The starting design is a nanobody directed at a small peptidoglycan-associated lipoprotein from Bacillus. Residues are numbered sequentially along each chain, not by an antibody scheme.

Target: MKPYLILVLVLFLLSSCSSEEKPMIQTDGVNLIFFTDDAHFEKEISYYDAILELRKTYPTLVNKMKVITPNDLDRLEEQLHVDEFPALLITNGNTIIFSVEGAAPKEEIINPVVQLLSSN

Starting nanobody: DVQLVESGGGLVHPGGSLRLSCAASGRTLFIKTMGWFRQAPGKDREFVAAINLSDGSTYYADSVQGRFTISRDNDKNSVYLQMNSLKPEDTAVYYCAADLNFNEDFTEDNFNYWGRGTQVTVSS

Predicted structure:
């Protein structure tokens, strides 16, 4: 038995297997995604305050932030799962780096974004 | 909640002009796109024009290109549609719409908020 034939077959299978992971949201680099539900304003106050504060320092990031409503979820072919609105996600490409969901203090929303951007 | 209020509709002769306005109020912080759609009797609602509120880029349906101009006043959270060289086929209810994102296909499903509409009638 020629072990290099087995290795070549494994490398060929790895080379011919494209990873068919469905893209959740097509983005380049680090991005924010805000999941919002207008019906429950009280839970969203900290998120609005956090986003307004982030916009002062990172206006480009906030201006291109994706905003998703419950109606938008019905139309998305996304692997991304959000259990509770509101939510803020930080992505790099199709990968979720961090998420906060539901009622949260402003600092729990801001600090992960600042840490990511300061380490760049 | 976002509220959109249109104004400026009316009756004009062919070749005339009208200027529509749309004022947005409420939670306007996250609106990225405002635009206009129209619906003639017995027809589907169709895209007319849109503007990206962050960079001011404008977009038009082929049927209105060169005759209609969309503009914005971000301080007043308002957009305007200048309609020149109006034709009878421009007769419709015109709806203001707002999108929390920017989507270049401008389908009505992308727009999260809608006004009640204003009637434009072009008739001899």
């Amino acid at each position: 038995m020629k072990p290099y034939l087995i290795l070549v077959l494994v490398l060929f299978l790895l080379s011919s297997c494209s990873s068919e992971e469905k893209p959740m949201i097509q983005t380049d680099g680090v991005n924010l995604i805000f999941f919002t539900d207008d019906a429950h304003f009280e839970k969203e106050i900290s998120y609005y305050d956090a986003i307004l504060e982030l916009r002062k320092t990172y206006p480009t990031l906030v201006n291109k932030m994706k905003v998703i409503t419950p109606n938008d979820l019905d139309r998305l072919e996304e692997q991304l799962h959000v259990d509770e609105f509101p939510a803020l996600l930080i992505t790099n490409g199709n990968t979720i780096i961090f998420s906060v969901e539901g009622a949260a203090p402003k600092e729990e929303i801001i600090n992960p974004v600042v840490q990511l951007l300061s380490s760049n | 909640d976002v509220q959109l209020v249109e104004s400026g509709g009316g009756l004009v002769h062919p070749g005339g002009s009208l200027r529509l306005s749309c004022a947005a109020s409420g939670r306007t912080l996250f609106i990225k796109t405002m635009g206009w759609f129209r619906q003639a009797p017995g027809k589907d609602r169709e895209f007319v024009a849109a503007i990206n509120l962050s960079d001011g880029s404008t977009y038009y349906a082929d049927s209105v290109q060169g005759r209609f101009t969309i503009s914005r006043d971000n301080d007043k959270n308002s957009v305007y549609l200048q309609m020149n060289s109006l034709k009878p086929e421009d007769t419709a209810v015109y709806y203001c719409a707002a999108d929390l994102n920017f989507n270049e296909d401008f389908t009505e499903d992308n727009f999260n908020y809608w006004g009640r509409g204003t009637q434009v009638t072009v008739s001899s």

In the nanobody's CDR1, Arg27 forms salt bridges with target Asp38 and Glu44, rests against Phe41 and Tyr48, and hydrogen-bonds to the latter. Leu29 meets target Leu52, while Phe30 nestles among target Phe34, Tyr48, Ile51 and Met65. Lys32 hydrogen-bonds to the backbone of target Met65. In CDR3, Leu100 and Asn101 lie against target Val67, with Asn101 also bonding to its backbone.

All structures and effects here are model predictions, untested by experiment. Each candidate carries substitutions made in the template, the best design so far, and is compared with it.

Does R27V+T107I make the nanobody stick better? No, predicted binding stays roughly level. Val27 loses arginine's salt bridges and hydrogen bond but still touches target Phe41 and Tyr48, suggesting that nonpolar contact suffices here. Position 107 has no steady contact either way.

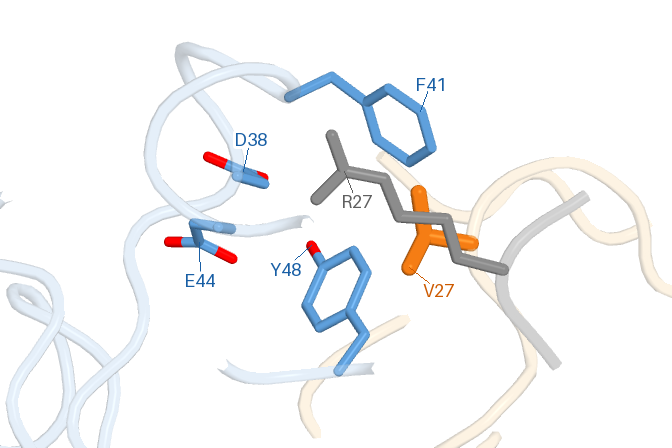
R27V near target Asp38, Phe41, Glu44 and Tyr48, with the old side chain gray, the new one orange and target residues blue. These views use one predicted model apiece and draw its polar contacts as dashes; the text goes by what most predictions agree on, which may be fewer bonds.

Should R27V+F102L be a priority to make? There is no particular reason, as predicted binding is about unchanged. Val27 keeps only target Tyr48, and neither residue at 102 settles against the target. The starting design remains the template.

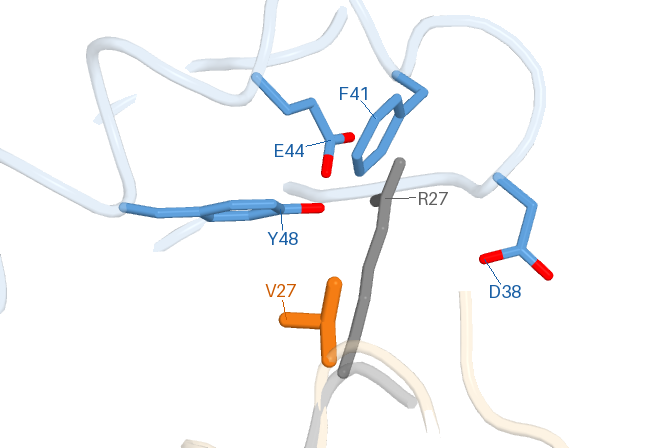
R27V beside target Asp38, Phe41, Glu44 and Tyr48.

Would one expect R27V+L29F to bind less well than the template? Yes, weaker binding is expected, with no reliable pose to inspect. Since Val27 was tolerated twice, suspicion falls on Phe29, whose ring may fit poorly where leucine met target Leu52.

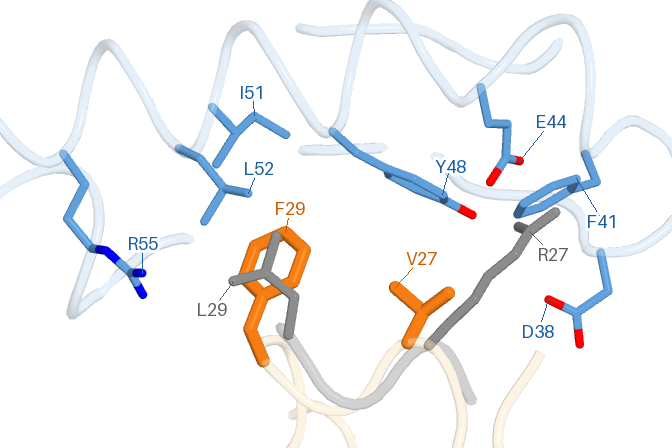
R27V+L29F with target Tyr48, Leu52 and their neighbors.

Does F30I+N112T make a better binder? No, a worse one by prediction, and its placement is uncertain. Isoleucine branches close to the backbone and may not suit the hydrophobic patch Phe30 occupied. Asn112 only grazed target Thr69 and Asp72, but its replacement could contribute.

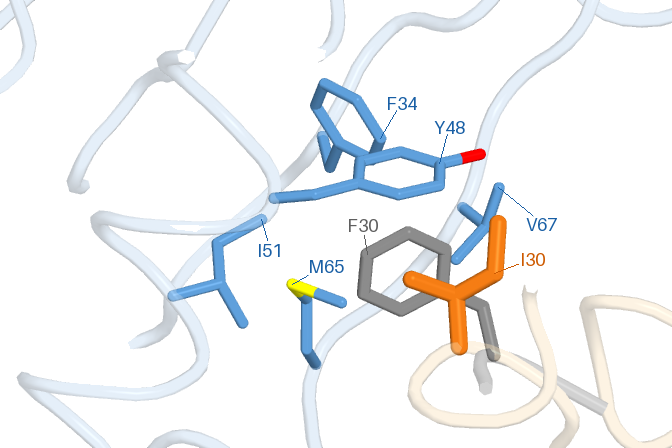
F30I among target Phe34, Tyr48, Ile51 and Met65.

Which way does N101G+Y113Q shift affinity? Downward, the model predicts, without settling on a pose. Glycine removes the side chain that lay against target Val67 and may loosen the loop. Tyr113 had only brushed target Asp38.

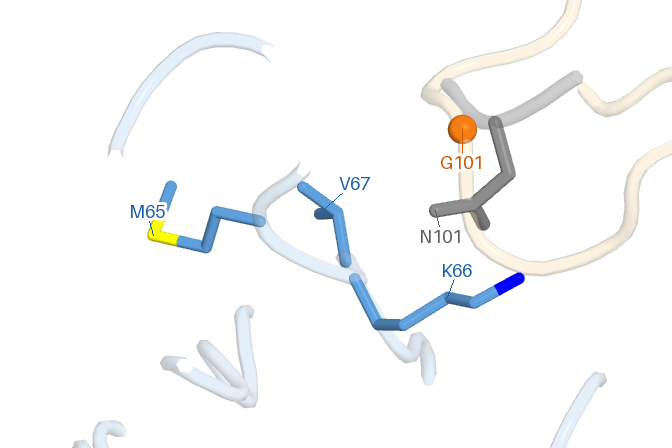
N101G overlaid on the template's pose, near target Met65, Lys66 and Val67.

Does R27W+D109E tighten the hold on the target? No, predicted binding worsens and no dependable pose emerges. Tryptophan gives up arginine's salt bridges, as valine did, but adds a broad, rigid ring that may be hard to accommodate. Asp109 had scarcely reached target Arg75.

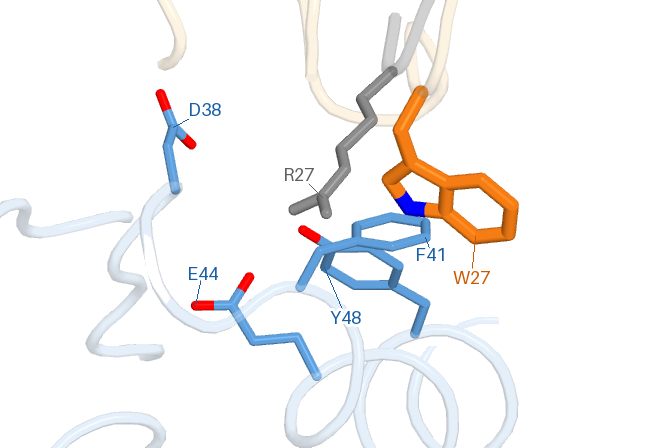
R27W near target Asp38, Phe41, Glu44 and Tyr48.

Should K32N+Y113V move up the list? No, predicted binding falls sharply, leaving the pose unresolved. Asparagine may be too short to reach the backbone of target Met65 as lysine did, though Tyr113 is lost too.

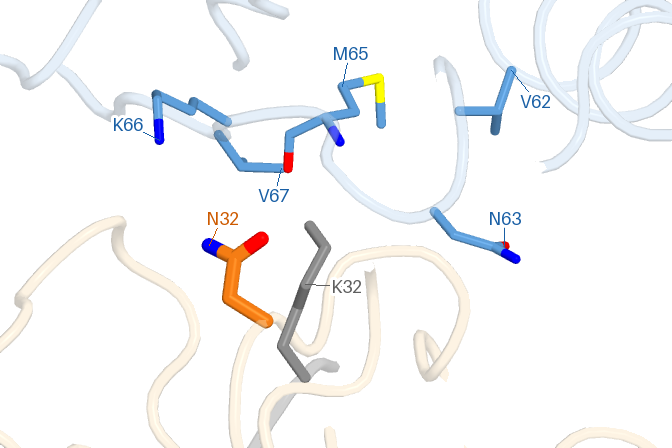
K32N beside target Asn63, Met65 and their neighbors.

Would one anticipate weaker binding from L29Y+Y113L? Yes, the prediction is weaker, with no trustworthy placement. Position 113 also changes, but a second setback with a ring at 29 suggests that the target helix carrying Leu52 prefers leucine's shape.

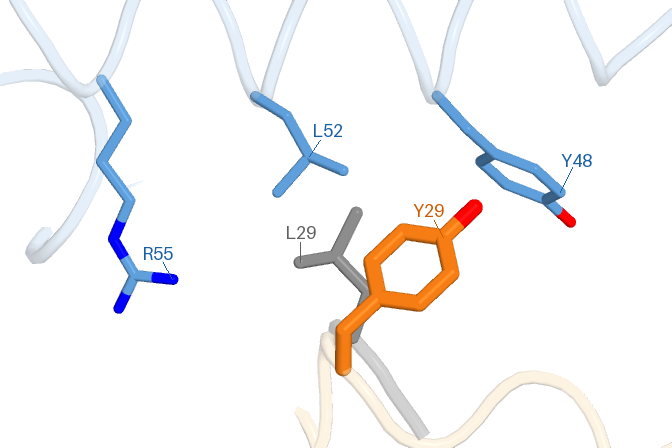
L29Y near target Tyr48, Leu52 and Arg55.

Is R27V+F30L an improvement? Yes, it is predicted to bind better, and it becomes the template. Val27 touches target Tyr48, Leu30 keeps target Phe34, and the backbone of Leu29 gains a hydrogen bond to target Arg55. Leu29 now lies against target Tyr48 and Ile51, so the smaller Leu30 may let the loop reseat. Val27's earlier neutral showings point toward Leu30, although it is never tried alone.

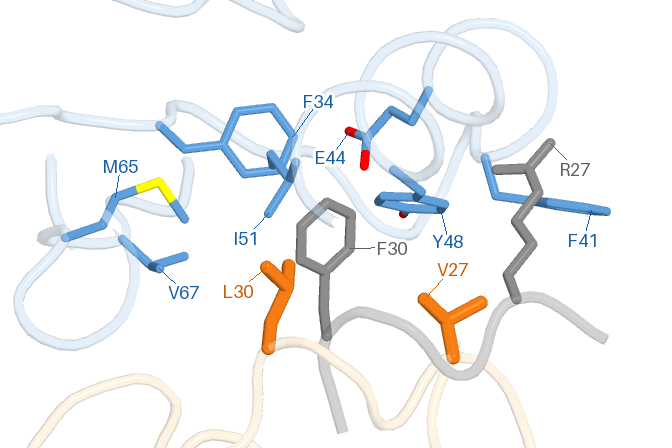
R27V+F30L with target Phe34, Tyr48, Ile51 and surrounding residues.

In which direction does L29R+L100D move affinity? Steeply down, by prediction, with no convincing pose. Both substitutions put charge where a leucine covered nonpolar surface, at target Tyr48 and Ile51 for position 29 and Val67 for position 100. Arg29 might also repel target Arg55.

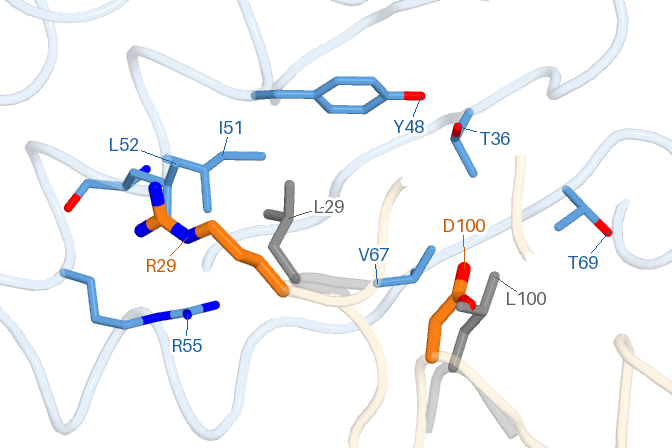
L29R+L100D overlaid on the template's pose, near target Tyr48, Ile51, Arg55 and Val67.

Does L30P+N101T help the nanobody stick? No, modelled binding is far worse and the placement unclear. Proline constrains the backbone and may spoil the contact with target Phe34, while threonine may miss asparagine's hydrogen bond to target Val67. Either could be responsible.

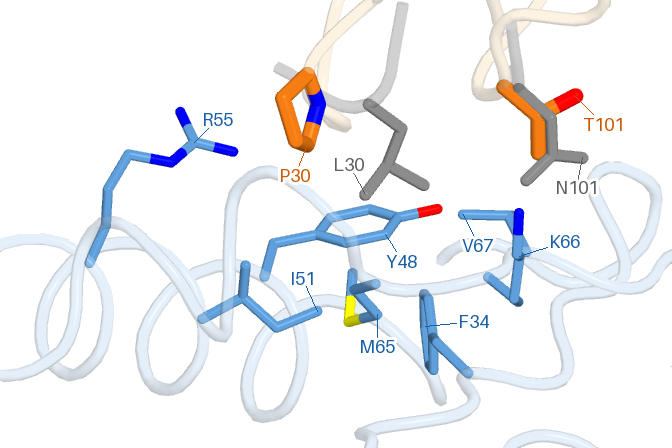
L30P+N101T overlaid on the template's pose, near target Phe34 and Val67.

Does N101G+N103Q deserve priority? No, predicted binding drops greatly and the pose is unsettled. Asn103 had no steady contact, so losing Asn101, which bonded to the backbone of target Val67, is the likelier cause.

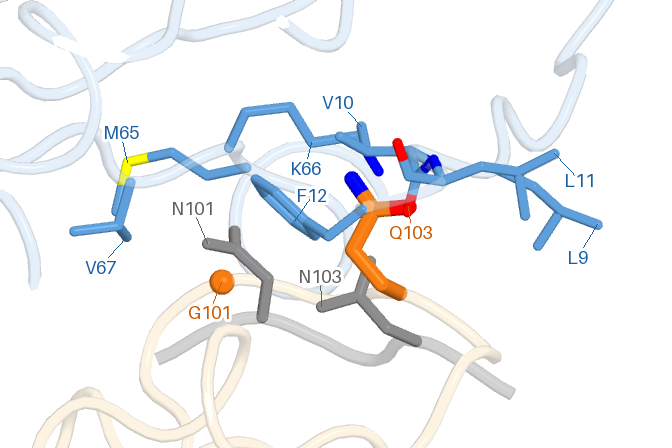
N101G+N103Q overlaid on the template's pose, with target Val67 and the Leu9 to Phe12 stretch.

Would D105L+T107M be expected to bind less well? No, comparable binding is expected. Neither position holds the target before or after, so the added hydrophobic groups appear to go unused. Asn101 picks up packing against target Val67, but the template stays.

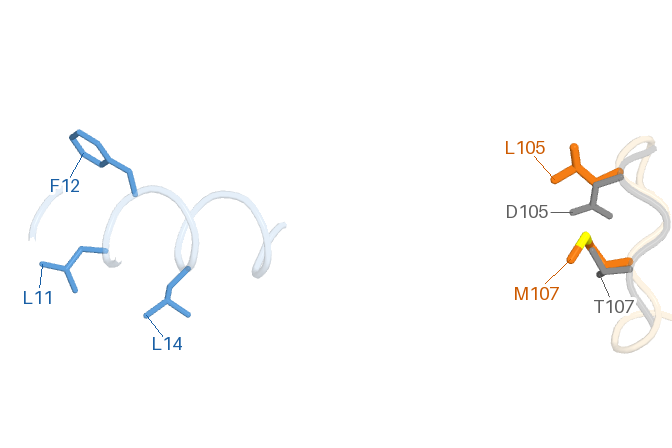
D105L+T107M with target Leu11, Phe12 and Leu14.

Does F102L+D109E make a better binder? Yes, according to the prediction, and both substitutions are carried forward. Leu102 now rests against target Asn63, where phenylalanine had no steady contact, while position 109 loses its faint touch on target Arg75. The new packing may help, but both substitutions appeared earlier in pairs that brought no gain, so neither can claim the credit.

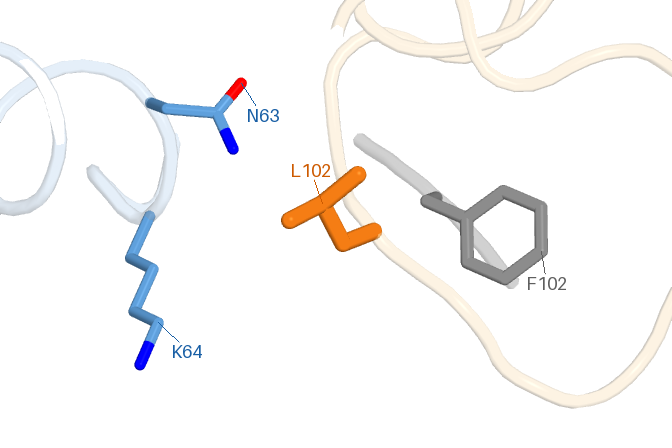
F102L beside target Asn63 and Lys64.

Where does L30K+Y113T send affinity? Far downward in the model, which finds no secure pose. Leu30 sat against target Phe34 and Val67, where burying lysine's charge would probably be costly. The slight contact of Tyr113 with target Asp38 is also at stake.

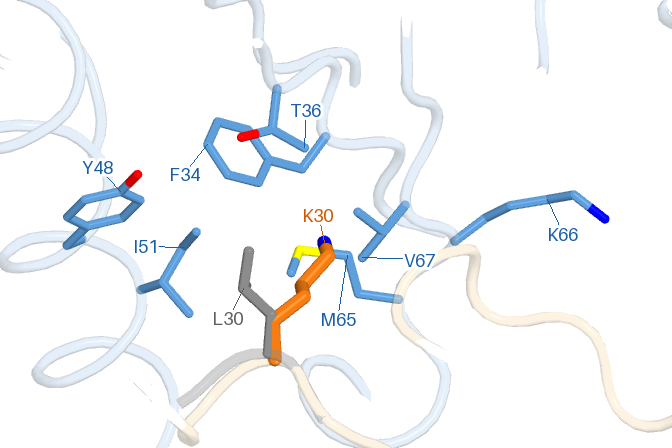
L30K overlaid on the template's pose, near target Phe34 and Val67.

Does N52I+N112H strengthen the attachment? Yes, predicted binding improves, making this the template. His112 hydrogen-bonds to target Asp72, which asparagine only skimmed, and histidine's longer reach plausibly explains the bond. The nanobody's position 52, in CDR2, has no steady contact in either form, though an indirect contribution remains possible.

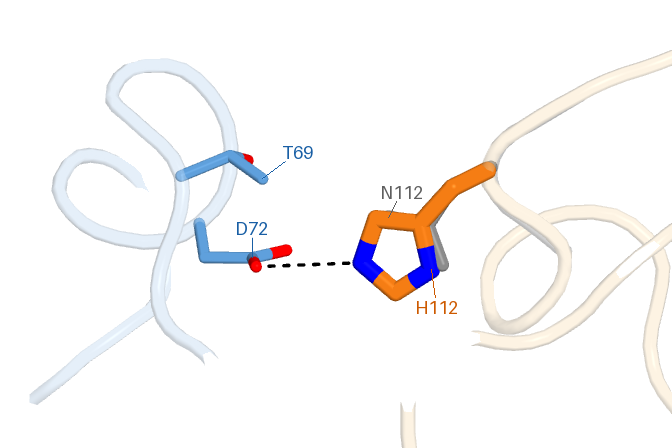
N112H near target Thr69 and Asp72.

Should K32L+N101E be made ahead of the others? No, predicted binding falls steeply, with no credible pose. Lys32 touched target Asn63 and bonded to the Met65 backbone, while Asn101 touched target Lys66 and Val67 and bonded to the latter's backbone. Neither new side chain normally donates hydrogen bonds, so both links may be lost.

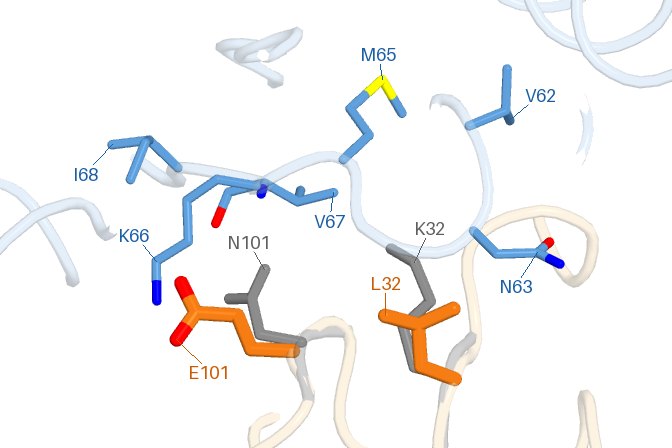
K32L+N101E overlaid on the template's pose, near target Asn63, Met65, Lys66 and Val67.

Would one anticipate weaker binding from S54A+Y113S? No, the prediction is about the same, and the template is kept. Position 54 barely reaches target Asn63 either way. Ser113 gives up the hydrogen bond that Tyr113 makes to target Asp38 in this template. That bond seems dispensable, hinting that earlier losses involving 113 owed more to the accompanying substitutions.

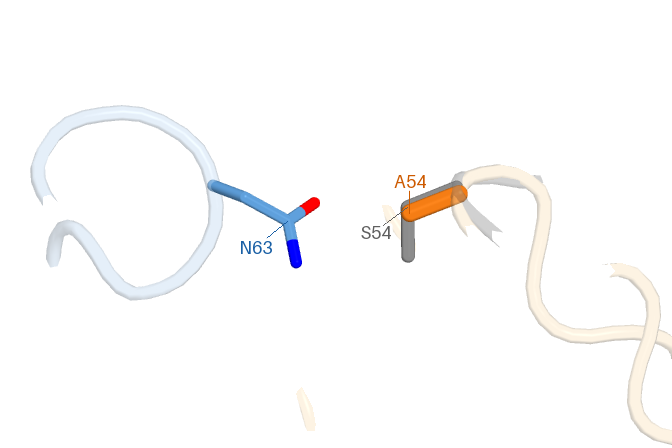
S54A beside target Asn63.

The best design overall carries R27V+F30L+N52I+F102L+D109E+N112H. Its predicted binding is far better than the starting design's, although confidence in the modelled interface is only moderate.

Final nanobody: DVQLVESGGGLVHPGGSLRLSCAASGVTLLIKTMGWFRQAPGKDREFVAAIILSDGSTYYADSVQGRFTISRDNDKNSVYLQMNSLKPEDTAVYYCAADLNLNEDFTEENFHYWGRGTQVTVSS

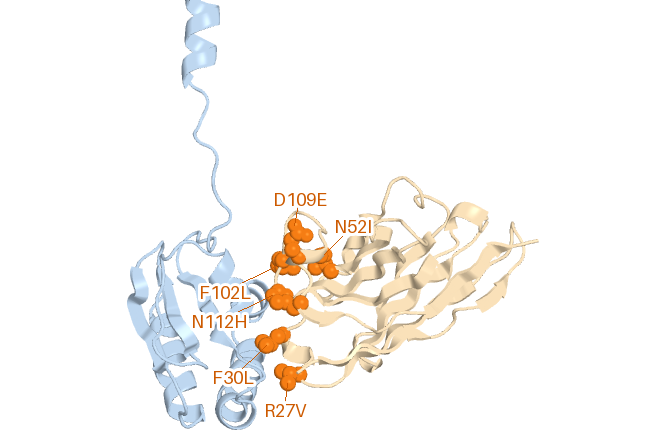
The whole final complex, with the target pale blue, the binder pale orange and side chains that differ from the start as orange spheres.

For this target, the predictions favor modestly sized hydrophobic side chains in CDR1: Val27 against target Phe41 and Tyr48, Leu29 against target Tyr48 and Ile51 with its backbone bonded to Arg55, and Leu30 against target Phe34. Salt bridges from position 27 appear optional. Along the target's Met65 to Val67 stretch, they favor keeping Lys32 and Asn101 for backbone hydrogen bonds and Leu100 for nonpolar cover.

At the edge, they favor His112 reaching target Asp72. Ile52, Leu102 and Glu109 come with improved pairs, but their individual roles are unclear, and in the final model only Glu109 has a steady contact, through its backbone to target Arg75. Positions 54, 105, 107 and 113 seem to allow some freedom.

With the caution that every substitution was tried in a pair, the predictions argue against tryptophan at 27, aromatic rings at 29, isoleucine or proline at 30, charge at 29, 30 or 100, and replacing Lys32 or Asn101.